The target is a DUF4265 domain-containing protein from Streptomyces.

Target sequence: MSYSLGLCKFVDGELVPPDMDVVEAVLAPYGAVPGKATADGMEFWIRADDGGEAELCVSGDMVGVERPALGEIRGVIAELADRIGAGVLTPRGTFLFREDSRSHLPEGMENDSVFVSEITREALEDVEARTAN

Starting nanobody, numbered sequentially along the chain: QVKLEESGGGSVQAGGSLRLSCAASGHIYSFFAIGWFRQVPGKEREGVARISTGDGSTWYADSVRDRFTISQDNAKNTVYLQMNSLKLEDTAIYYCTLIPNSRDPSVLHPLVWGQGTQVTVSS

In silico complex, binder last:
Amino acid sequence: MSYSLGLCKFVDGELVPPDMDVVEAVLAPYGAVPGKATADGMEFWIRADDGGEAELCVSGDMVGVERPALGEIRGVIAELADRIGAGVLTPRGTFLFREDSRSHLPEGMENDSVFVSEITREALEDVEARTAN
Amino acid sequence: QVKLEESGGGSVQAGGSLRLSCAASGHIYSFFAIGWFRQVPGKEREGVARISTGDGSTWYADSVRDRFTISQDNAKNTVYLQMNSLKLEDTAIYYCTLIPNSRDPSVLHPLVWGQGTQVTVSS
């Protein structure tokens, strides 16, 4: 199973789809070409300034980010999450959310969440590094 | 969008066994676990079992521990729930779910639900 990050937005305890205009706007500077659809959803291929790459797929209410390169790609992921109002779900079971998402989370999800005023690359890297209990 | 299709439900006498299957269409990411919830009519849905798609770790509700076994076949993108020594109180609609991997597996908040499959245990 490859390493992936999930971007998930909650409103009143329910998962909601991202604003696709915002997704495309955030990703465009990094080489994204909108409209590449597959059976799994709409795919975006991006490349950051340091040459790091990732594949993102928007499938209904979720954004999946496959095998993101180390480095500046984490900044792009963080910017996207922040701009669409989504939190970041990690394979190790720690979540990263903006503080204003706290009241919208499903009951109990806050127990595994780190809350920040802005989702930044540094916040994302910190959460990814945390050891699961 | 990932879709989950359950199968294997039906009627069985108490003490019997059933095996539920959940086939996923679409990509399953490593930030997910796949789990089973059930709902007895008139009650809230409750978590039954889950398996992490990353490391294969499992969790079971106390009421089913040692009777139910969850497993996965990554090649077929399928998860199974083997239910042995079934009791009347196991009668419910069983739902396959995708849930965030979390550090506390007893707190499960599914992101995707299947349509459910009925399991009926009779005396």
């Amino acid at each position: 199973m490859s390493y992936s990050l999930g971007l998930c937005k909650f409103v009143d305890g329910e998962l909601v789809p991202p604003d696709m205009d915002v997704v495309e706007a955030v990703l465009a500077p990094y080489g994204a070409v909108p409209g590449k659809a597959t059976a799994d959803g709409m795919e975006f291929w991006i490349r950051a300034d340091d040459g790091g790459e990732a594949e993102l797929c928007v499938s209904g209410d979720m954004v999946g980010v496959e095998r993101p390169a180390l480095g500046e790609i984490r900044g792009v992921i963080a910017e996207l999450a922040d701009r669409i109002g989504a939190g970041v779900l990690t394979p190790r079971g720690t979540f990263l959310f903006r503080e204003d998402s706290r009241s919208h989370l499903p009951e109990g999800m806050e127990n595994d969440s780190v809350f920040v005023s802005e989702i930044t690359r540094e916040a994302l890297e910190d959460v990814e590094a945390r050891t699961a209990n | 969008q990932v879709k989950l299709e359950e199968s294997g439900g039906g009627s069985v006498q108490a003490g019997g066994s059933l095996r539920l299957s959940c086939a996923a269409s679409g990509h399953i990411y490593s930030f997910f676990a796949i789990g089973w919830f059930r709902q007895v009519p008139g009650k809230e849905r409750e978590g039954v079992a889950r398996i992490s798609t990353g490391d294969g770790s499992t969790w079971y509700a106390d009421s089913v521990r040692d009777r139910f076994t969850i497993s996965q076949d990554n090649a077929k993108n399928t998860v199974y729930l083997q239910m042995n020594s079934l009791k009347l109180e196991d009668t419910a609609i069983y739902y396959c779910t995708l849930i965030p991997n979390s550090r506390d597996p007893s707190v499960l908040h599914p992101l995707v639900w299947g349509q459910g499959t009925q399991v009926t245990v009779s005396s």

All structures and outcomes here are computed rather than measured, so every statement about binding is a prediction.

The first design carries Y29L, in CDR1, and comes out behind the starting nanobody in the prediction. Tyr29 lies against the target's Ser4, Gly64 and Glu66, all in β-strands. Leucine keeps Ser4 and Glu66 but loses Gly64. Glycine leaves the strand backbone exposed, and a flat ring probably covers that surface better than a branched side chain. Tyr29 stays.

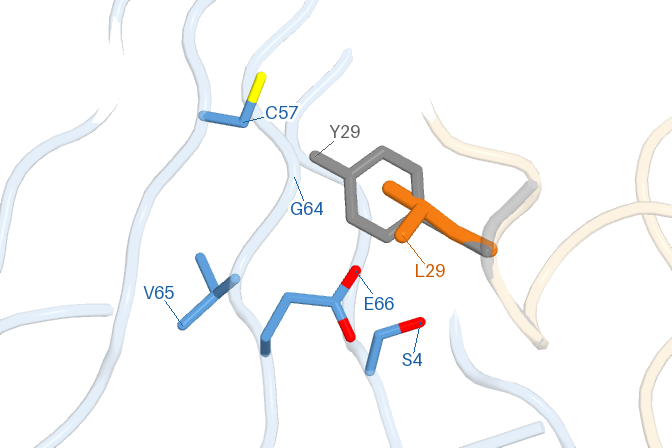
Y29L beside target Ser4, Gly64 and Glu66, with the old side chain in gray, the new one in orange and target residues in blue. Only one of the repeated predictions is pictured each time, with dashes for its possible hydrogen bonds; the description keeps to bonds found in a majority of the models.

G26L, also in CDR1, leaves predicted binding about the same. Gly26 only grazes the target's Asp40, whereas leucine rests against it; elsewhere, binder Arg103 loses contact with target Gly93. A hydrocarbon side chain may have little to gain beside a charged loop residue, and the mutation is not kept.

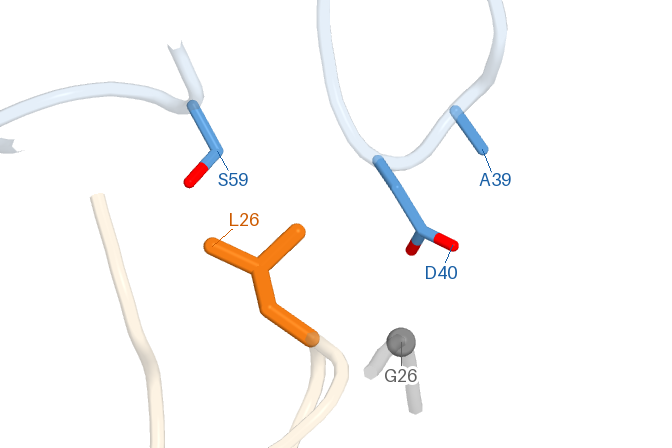
G26L with target Ala39, Asp40 and Ser59.

In CDR3, D104F is expected to hurt binding. Asp104 makes only marginal contact with the target's Asp112, and phenylalanine settles against both Asn111 and Asp112 on that helix. The contact grows, but these polar residues are plausibly poor partners for a nonpolar ring that cannot replace their hydrogen bonds to water. The starting nanobody remains the best design so far.

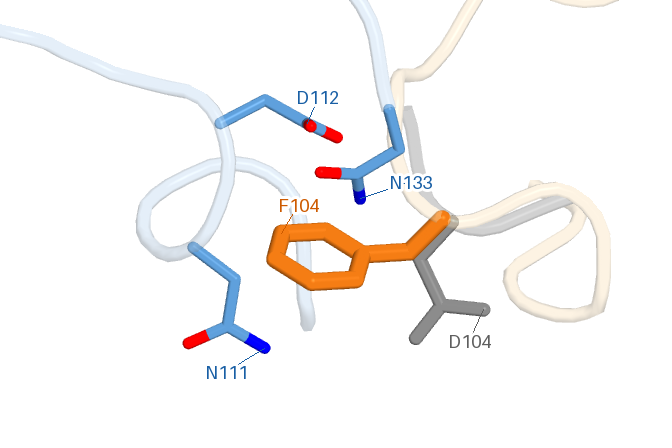
D104F with target Asn111, Asp112 and Asn133.

With Y29F, the nanobody is about as likely to bind as before, by the model. Phenylalanine still covers the target's Gly64 and Glu66, and trades Ser4 for Cys57. Binder Ser30, Phe31 and Arg103 lose contact with target Pro91, Thr90 and Gly93, respectively, at no evident net cost. Set beside the leucine result, this suggests that the ring matters more at position 29 than the hydroxyl. Tyrosine is retained.

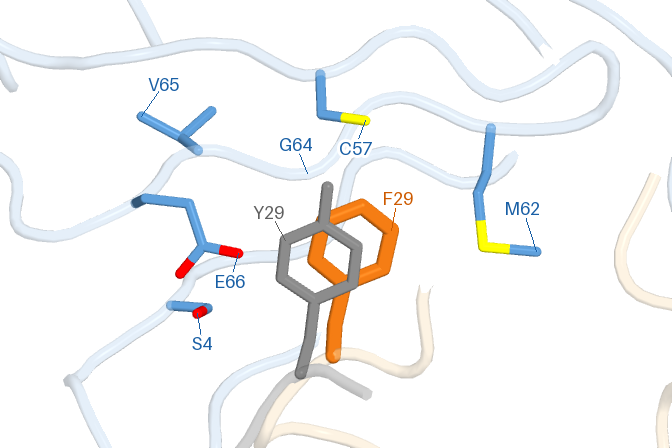
Y29F with target Ser4, Cys57, Gly64 and Glu66.

The CDR3 mutation R103M makes no clear difference to the prediction. Arg103 touches the target's Gly93 and shares a backbone hydrogen bond with it, while methionine lies against Thr131 and Ala132 near the target's C-terminus. Binder His109 gains a hydrogen bond to target Asp112, but binder Ser30 loses some of its hydrogen bonding to target Ser4 and its contact with Pro91. The gains and losses may offset one another, and the mutation is set aside.

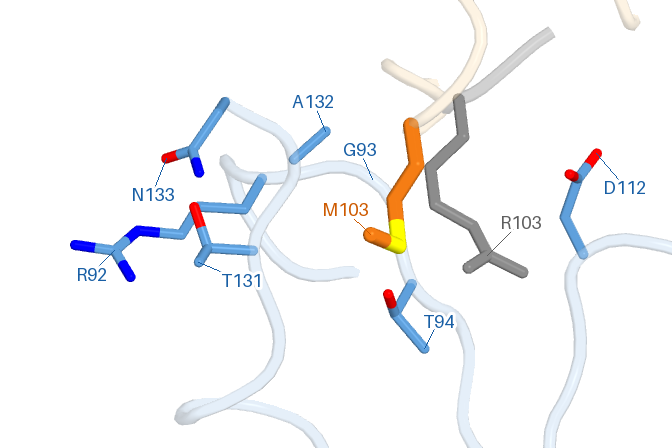
R103M with target Gly93, Thr131 and Ala132.

H109Y, further along CDR3, is expected to help. His109 sits against the target's Pro106 and Met109 and hydrogen-bonds to the backbone of Glu107. Tyrosine keeps Met109, now touches target Phe95, Gly108 and Asp112, and forms hydrogen bonds to the Gly108 backbone and to Asp112. It seems to suit this mixed surface by offering a larger ring to the nonpolar side chains and a hydroxyl to the polar groups. This becomes the best design so far, and H109Y is carried forward.

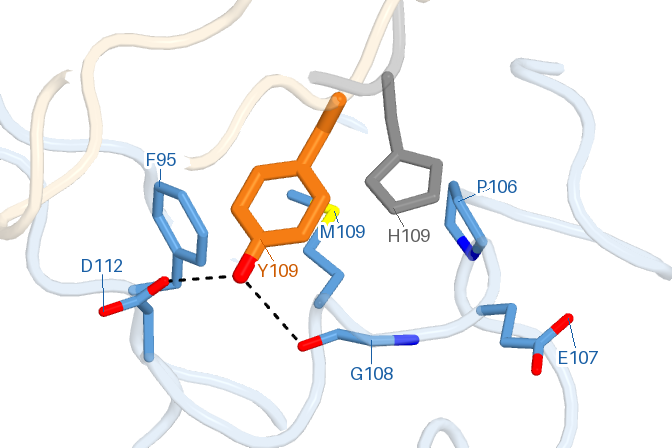
H109Y with target Phe95, Pro106, Glu107, Gly108, Met109 and Asp112.

Adding V107K in CDR3 gives a design level with the H109Y nanobody in the prediction. Val107 has no lasting contact with the target, and lysine only brushes the target's Asp112. The charges are complementary, but no salt bridge appears, and binder Asn101 stops packing against target Pro91. The best design so far is unchanged.

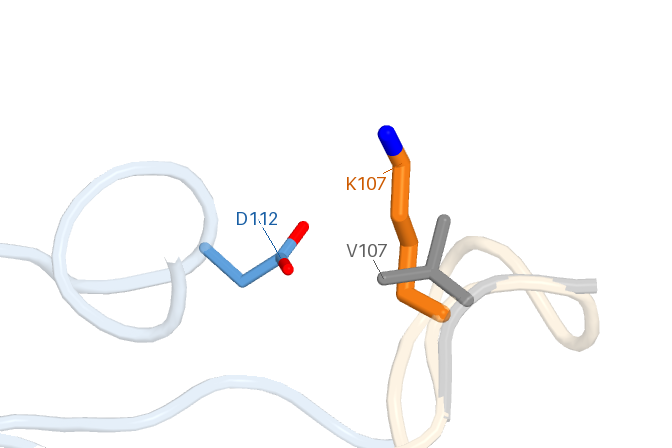
V107K with target Asp112.

The CDR3 combination N101L/R103Y/Y109R falls far behind in the prediction. Leu101 still touches the target's Pro91 but lacks the hydrogen bond that asparagine makes to its backbone. Residue 103 leaves target Gly93 for Ala132 and Asn133. Arg109 keeps the hydrogen bond to the target's Gly108 backbone and forms a salt bridge with Asp112, yet gives up tyrosine's packing against Phe95 and Met109. New contacts from binder Pro100 to target Leu89 and from binder Ser102 to target Asp112 do not compensate. The lost nonpolar packing is a plausible cause, although the effects of the three mutations cannot be separated. None is kept.

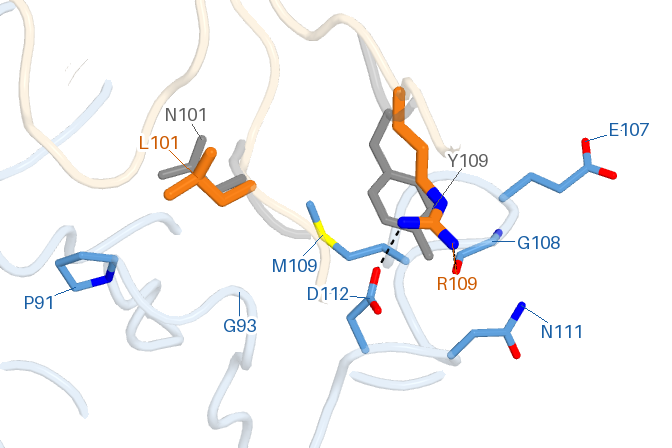
Y109R and N101L with target Pro91, Gly108, Met109 and Asp112.

By the model, G26H/F31D/L111M makes the nanobody less likely to bind than the best design so far. In CDR1, His26 reaches the target's Ser59 and Gly60, where glycine only skims Asp40. Phe31 spans target Ser4, Leu5, Gly6, Leu89 and Thr90; aspartate hydrogen-bonds to Ser4 and the Leu5 backbone and touches Pro91, but leaves most of that patch uncovered. In CDR3, Met111 keeps target Phe10 and exchanges Leu15 for Met109. Among other shifts, binder His27 loses its hydrogen bond to target Glu66. Placing a charge on a largely nonpolar patch may be the main cost, though F31D is not tested alone. All three mutations are dropped.

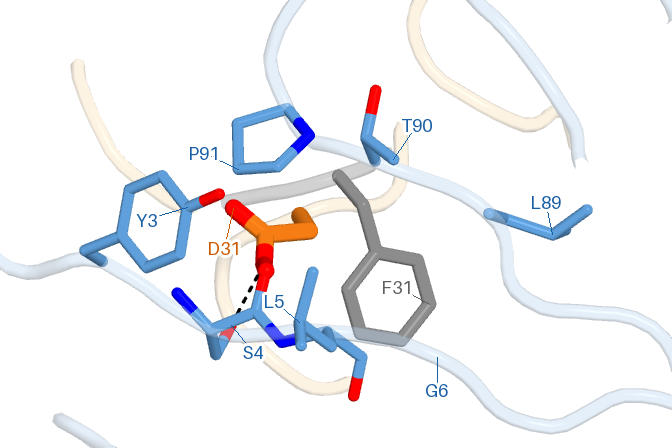
F31D with target Ser4, Leu5, Gly6, Leu89, Thr90 and Pro91.

L111I is expected neither to help nor to hurt. Leu111 touches the target's Phe10 and Leu15, while isoleucine, which branches closer to the backbone, reaches only Phe10. Meanwhile, binder Pro100 gains contact with target Leu89, and binder Arg103 bonds to the target's Asn111 backbone and forms a salt bridge with Asp112. Either aliphatic side chain appears adequate here, and leucine stays.

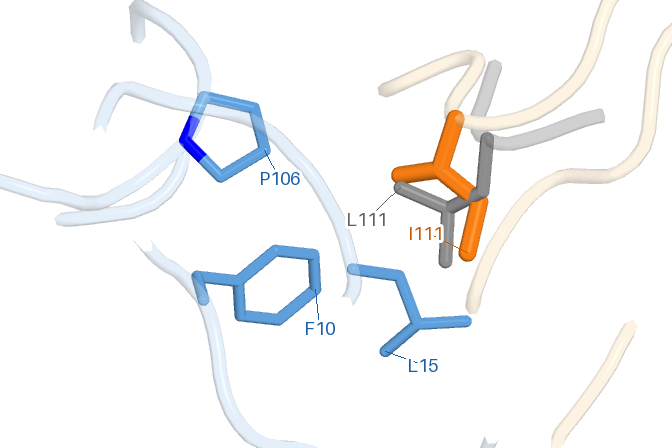
L111I with target Phe10, Leu15 and Pro106.

The prediction also holds steady for F32A in CDR1. Phe32 leans on the target's Met62, whereas alanine makes no persistent target contact. Binder Leu98 now meets Met62, which may explain why the ring can be spared. Binder Phe31 also gains a backbone hydrogen bond to target Ser4, and binder Pro100 reaches target Leu89. The mutation is not carried forward.

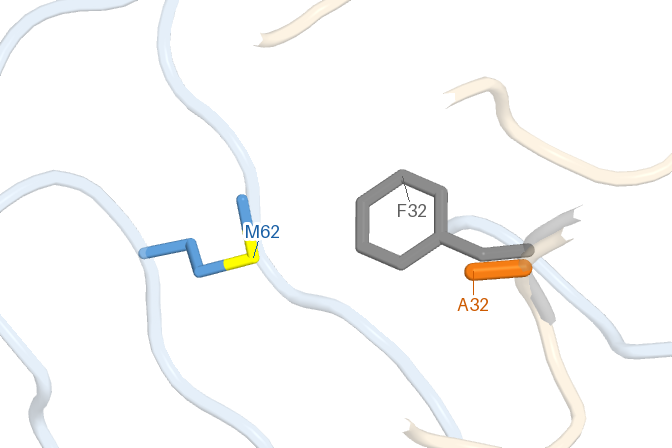
F32A with target Met62.

R103M, this time in the presence of Tyr109, comes out about even with the best design so far. Arginine touches the target's Gly93, and methionine keeps that contact while adding Thr94 and Ala132. The extra packing brings no predicted benefit, and both methionine designs suggest that a positive charge is not essential here. Arg103 remains.

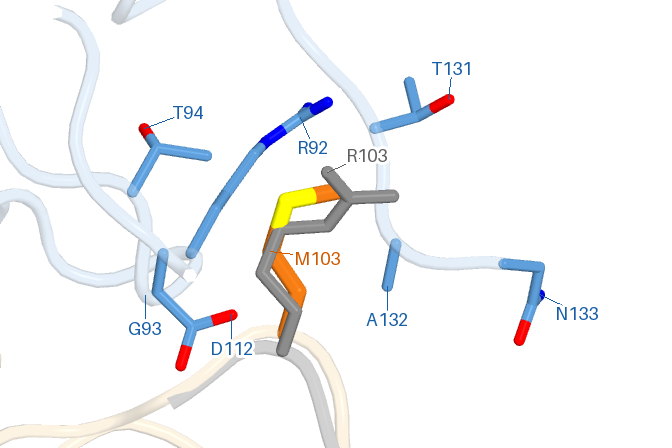
R103M with target Gly93, Thr94 and Ala132.

H27R/T53I/V107K, with a mutation in each CDR, comes out ahead in the prediction. His27 hydrogen-bonds to the target's Glu66, and the longer, positively charged arginine turns this into a salt bridge while also reaching target Asp40. Neither threonine nor isoleucine at binder position 53 holds a target contact in this comparison, and Lys107 again just grazes target Asp112. Because V107K alone is neutral, pairing Arg27 with an acidic surface is the likeliest explanation, but no design isolates it. All three mutations join H109Y in the best design so far.

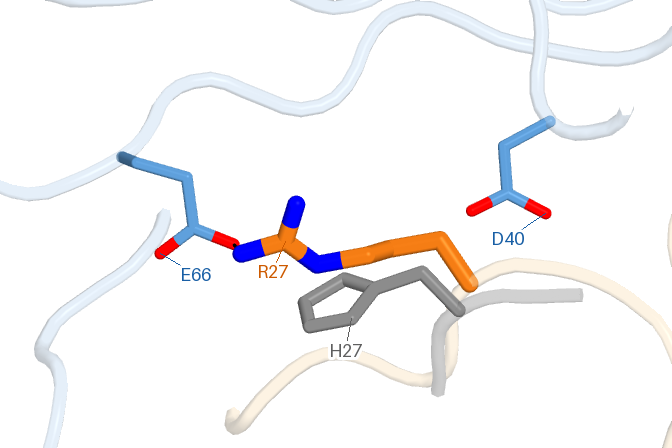
H27R with target Asp40 and Glu66.

On this background, the CDR3 mutation I99G makes binding more likely, by the model. Neither isoleucine nor glycine is in regular contact with the target, so direct contacts do not explain the result. Elsewhere, binder Arg27 gains a salt bridge with target Glu55, and binder Ser30 and Phe31 reach target Pro91 and Gly64, respectively. Packing is lost between binder Gln1 and target Asp61, and between binder Tyr109 and target Asp112. A smaller, more flexible residue may let the loops settle differently. I99G is carried forward.

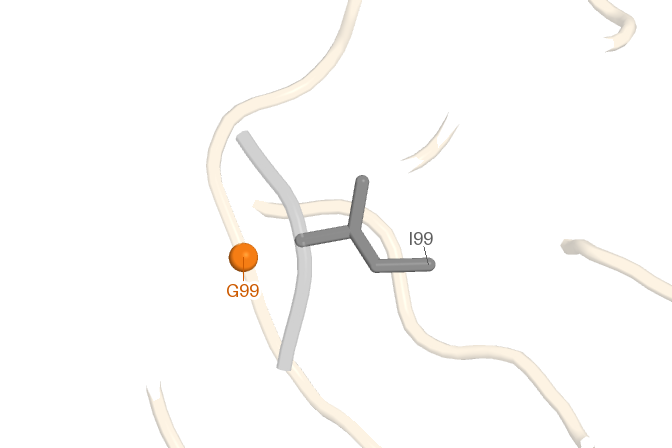
I99G, with no target residue close enough to be drawn.

Y29H is expected to hurt relative to the best design so far. Histidine hydrogen-bonds to the target's Glu66 but loses tyrosine's packing against Ser4, Gly64 and Glu66. Binder Arg27 also loses target Cys57, while binder Asn74 and Tyr109 gain packing against target Met1 and Asp112, respectively. Like leucine, histidine leaves Gly64 uncovered, which supports the inference that this site prefers a six-membered aromatic ring. Tyr29 is kept.

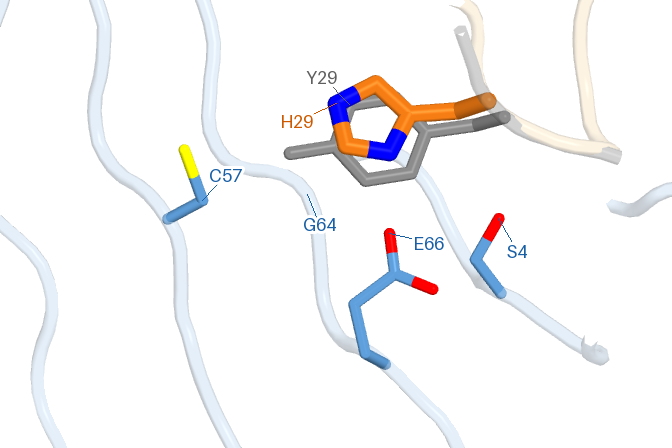
Y29H with target Ser4, Cys57, Gly64 and Glu66.

The best design overall carries H27R/T53I/I99G/V107K/H109Y. It comes out far ahead of the starting nanobody in the prediction, and its interface is modelled with confidence.

Final sequence: QVKLEESGGGSVQAGGSLRLSCAASGRIYSFFAIGWFRQVPGKEREGVARISIGDGSTWYADSVRDRFTISQDNAKNTVYLQMNSLKLEDTAIYYCTLGPNSRDPSKLYPLVWGQGTQVTVSS

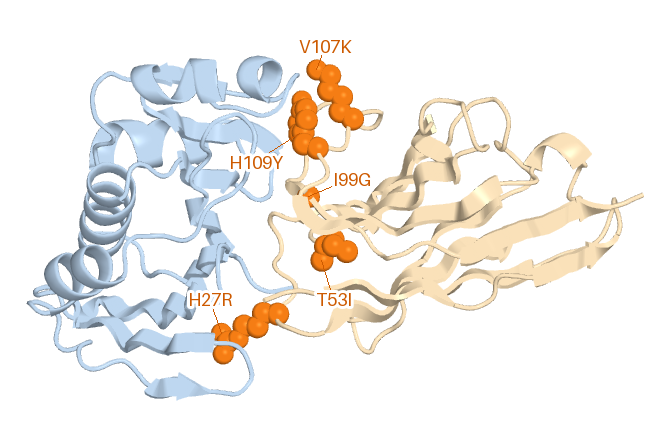
The whole final complex, with the target in pale blue, the binder in pale orange and the side chains that differ from the start as orange spheres.

Against this target, the predictions favor an interface carried by CDR1 and CDR3. In CDR1, they favor tyrosine or phenylalanine at position 29, over the target's Gly64. On the evidence of combined mutations, they also favor Phe31 on the patch around target Leu5 and Leu89, and Arg27, which in the final model forms salt bridges with target Asp40, Glu43, Glu55 and Glu66. In CDR3, they favor glycine at position 99 and tyrosine at 109, which couples packing against target Phe95 and Met109 with hydrogen bonds to Gly108 and Asp112. Binder Ser30 and Pro100 add polar and nonpolar contacts but are not varied, while positions 32, 103, 107 and 111 tolerate the single mutations tried.

The predictions disfavor leucine or histidine at position 29 and phenylalanine at 104. Less certainly, they also disfavor replacing the ring at 31 or 109 with a charged side chain, even one that makes new hydrogen bonds or a salt bridge.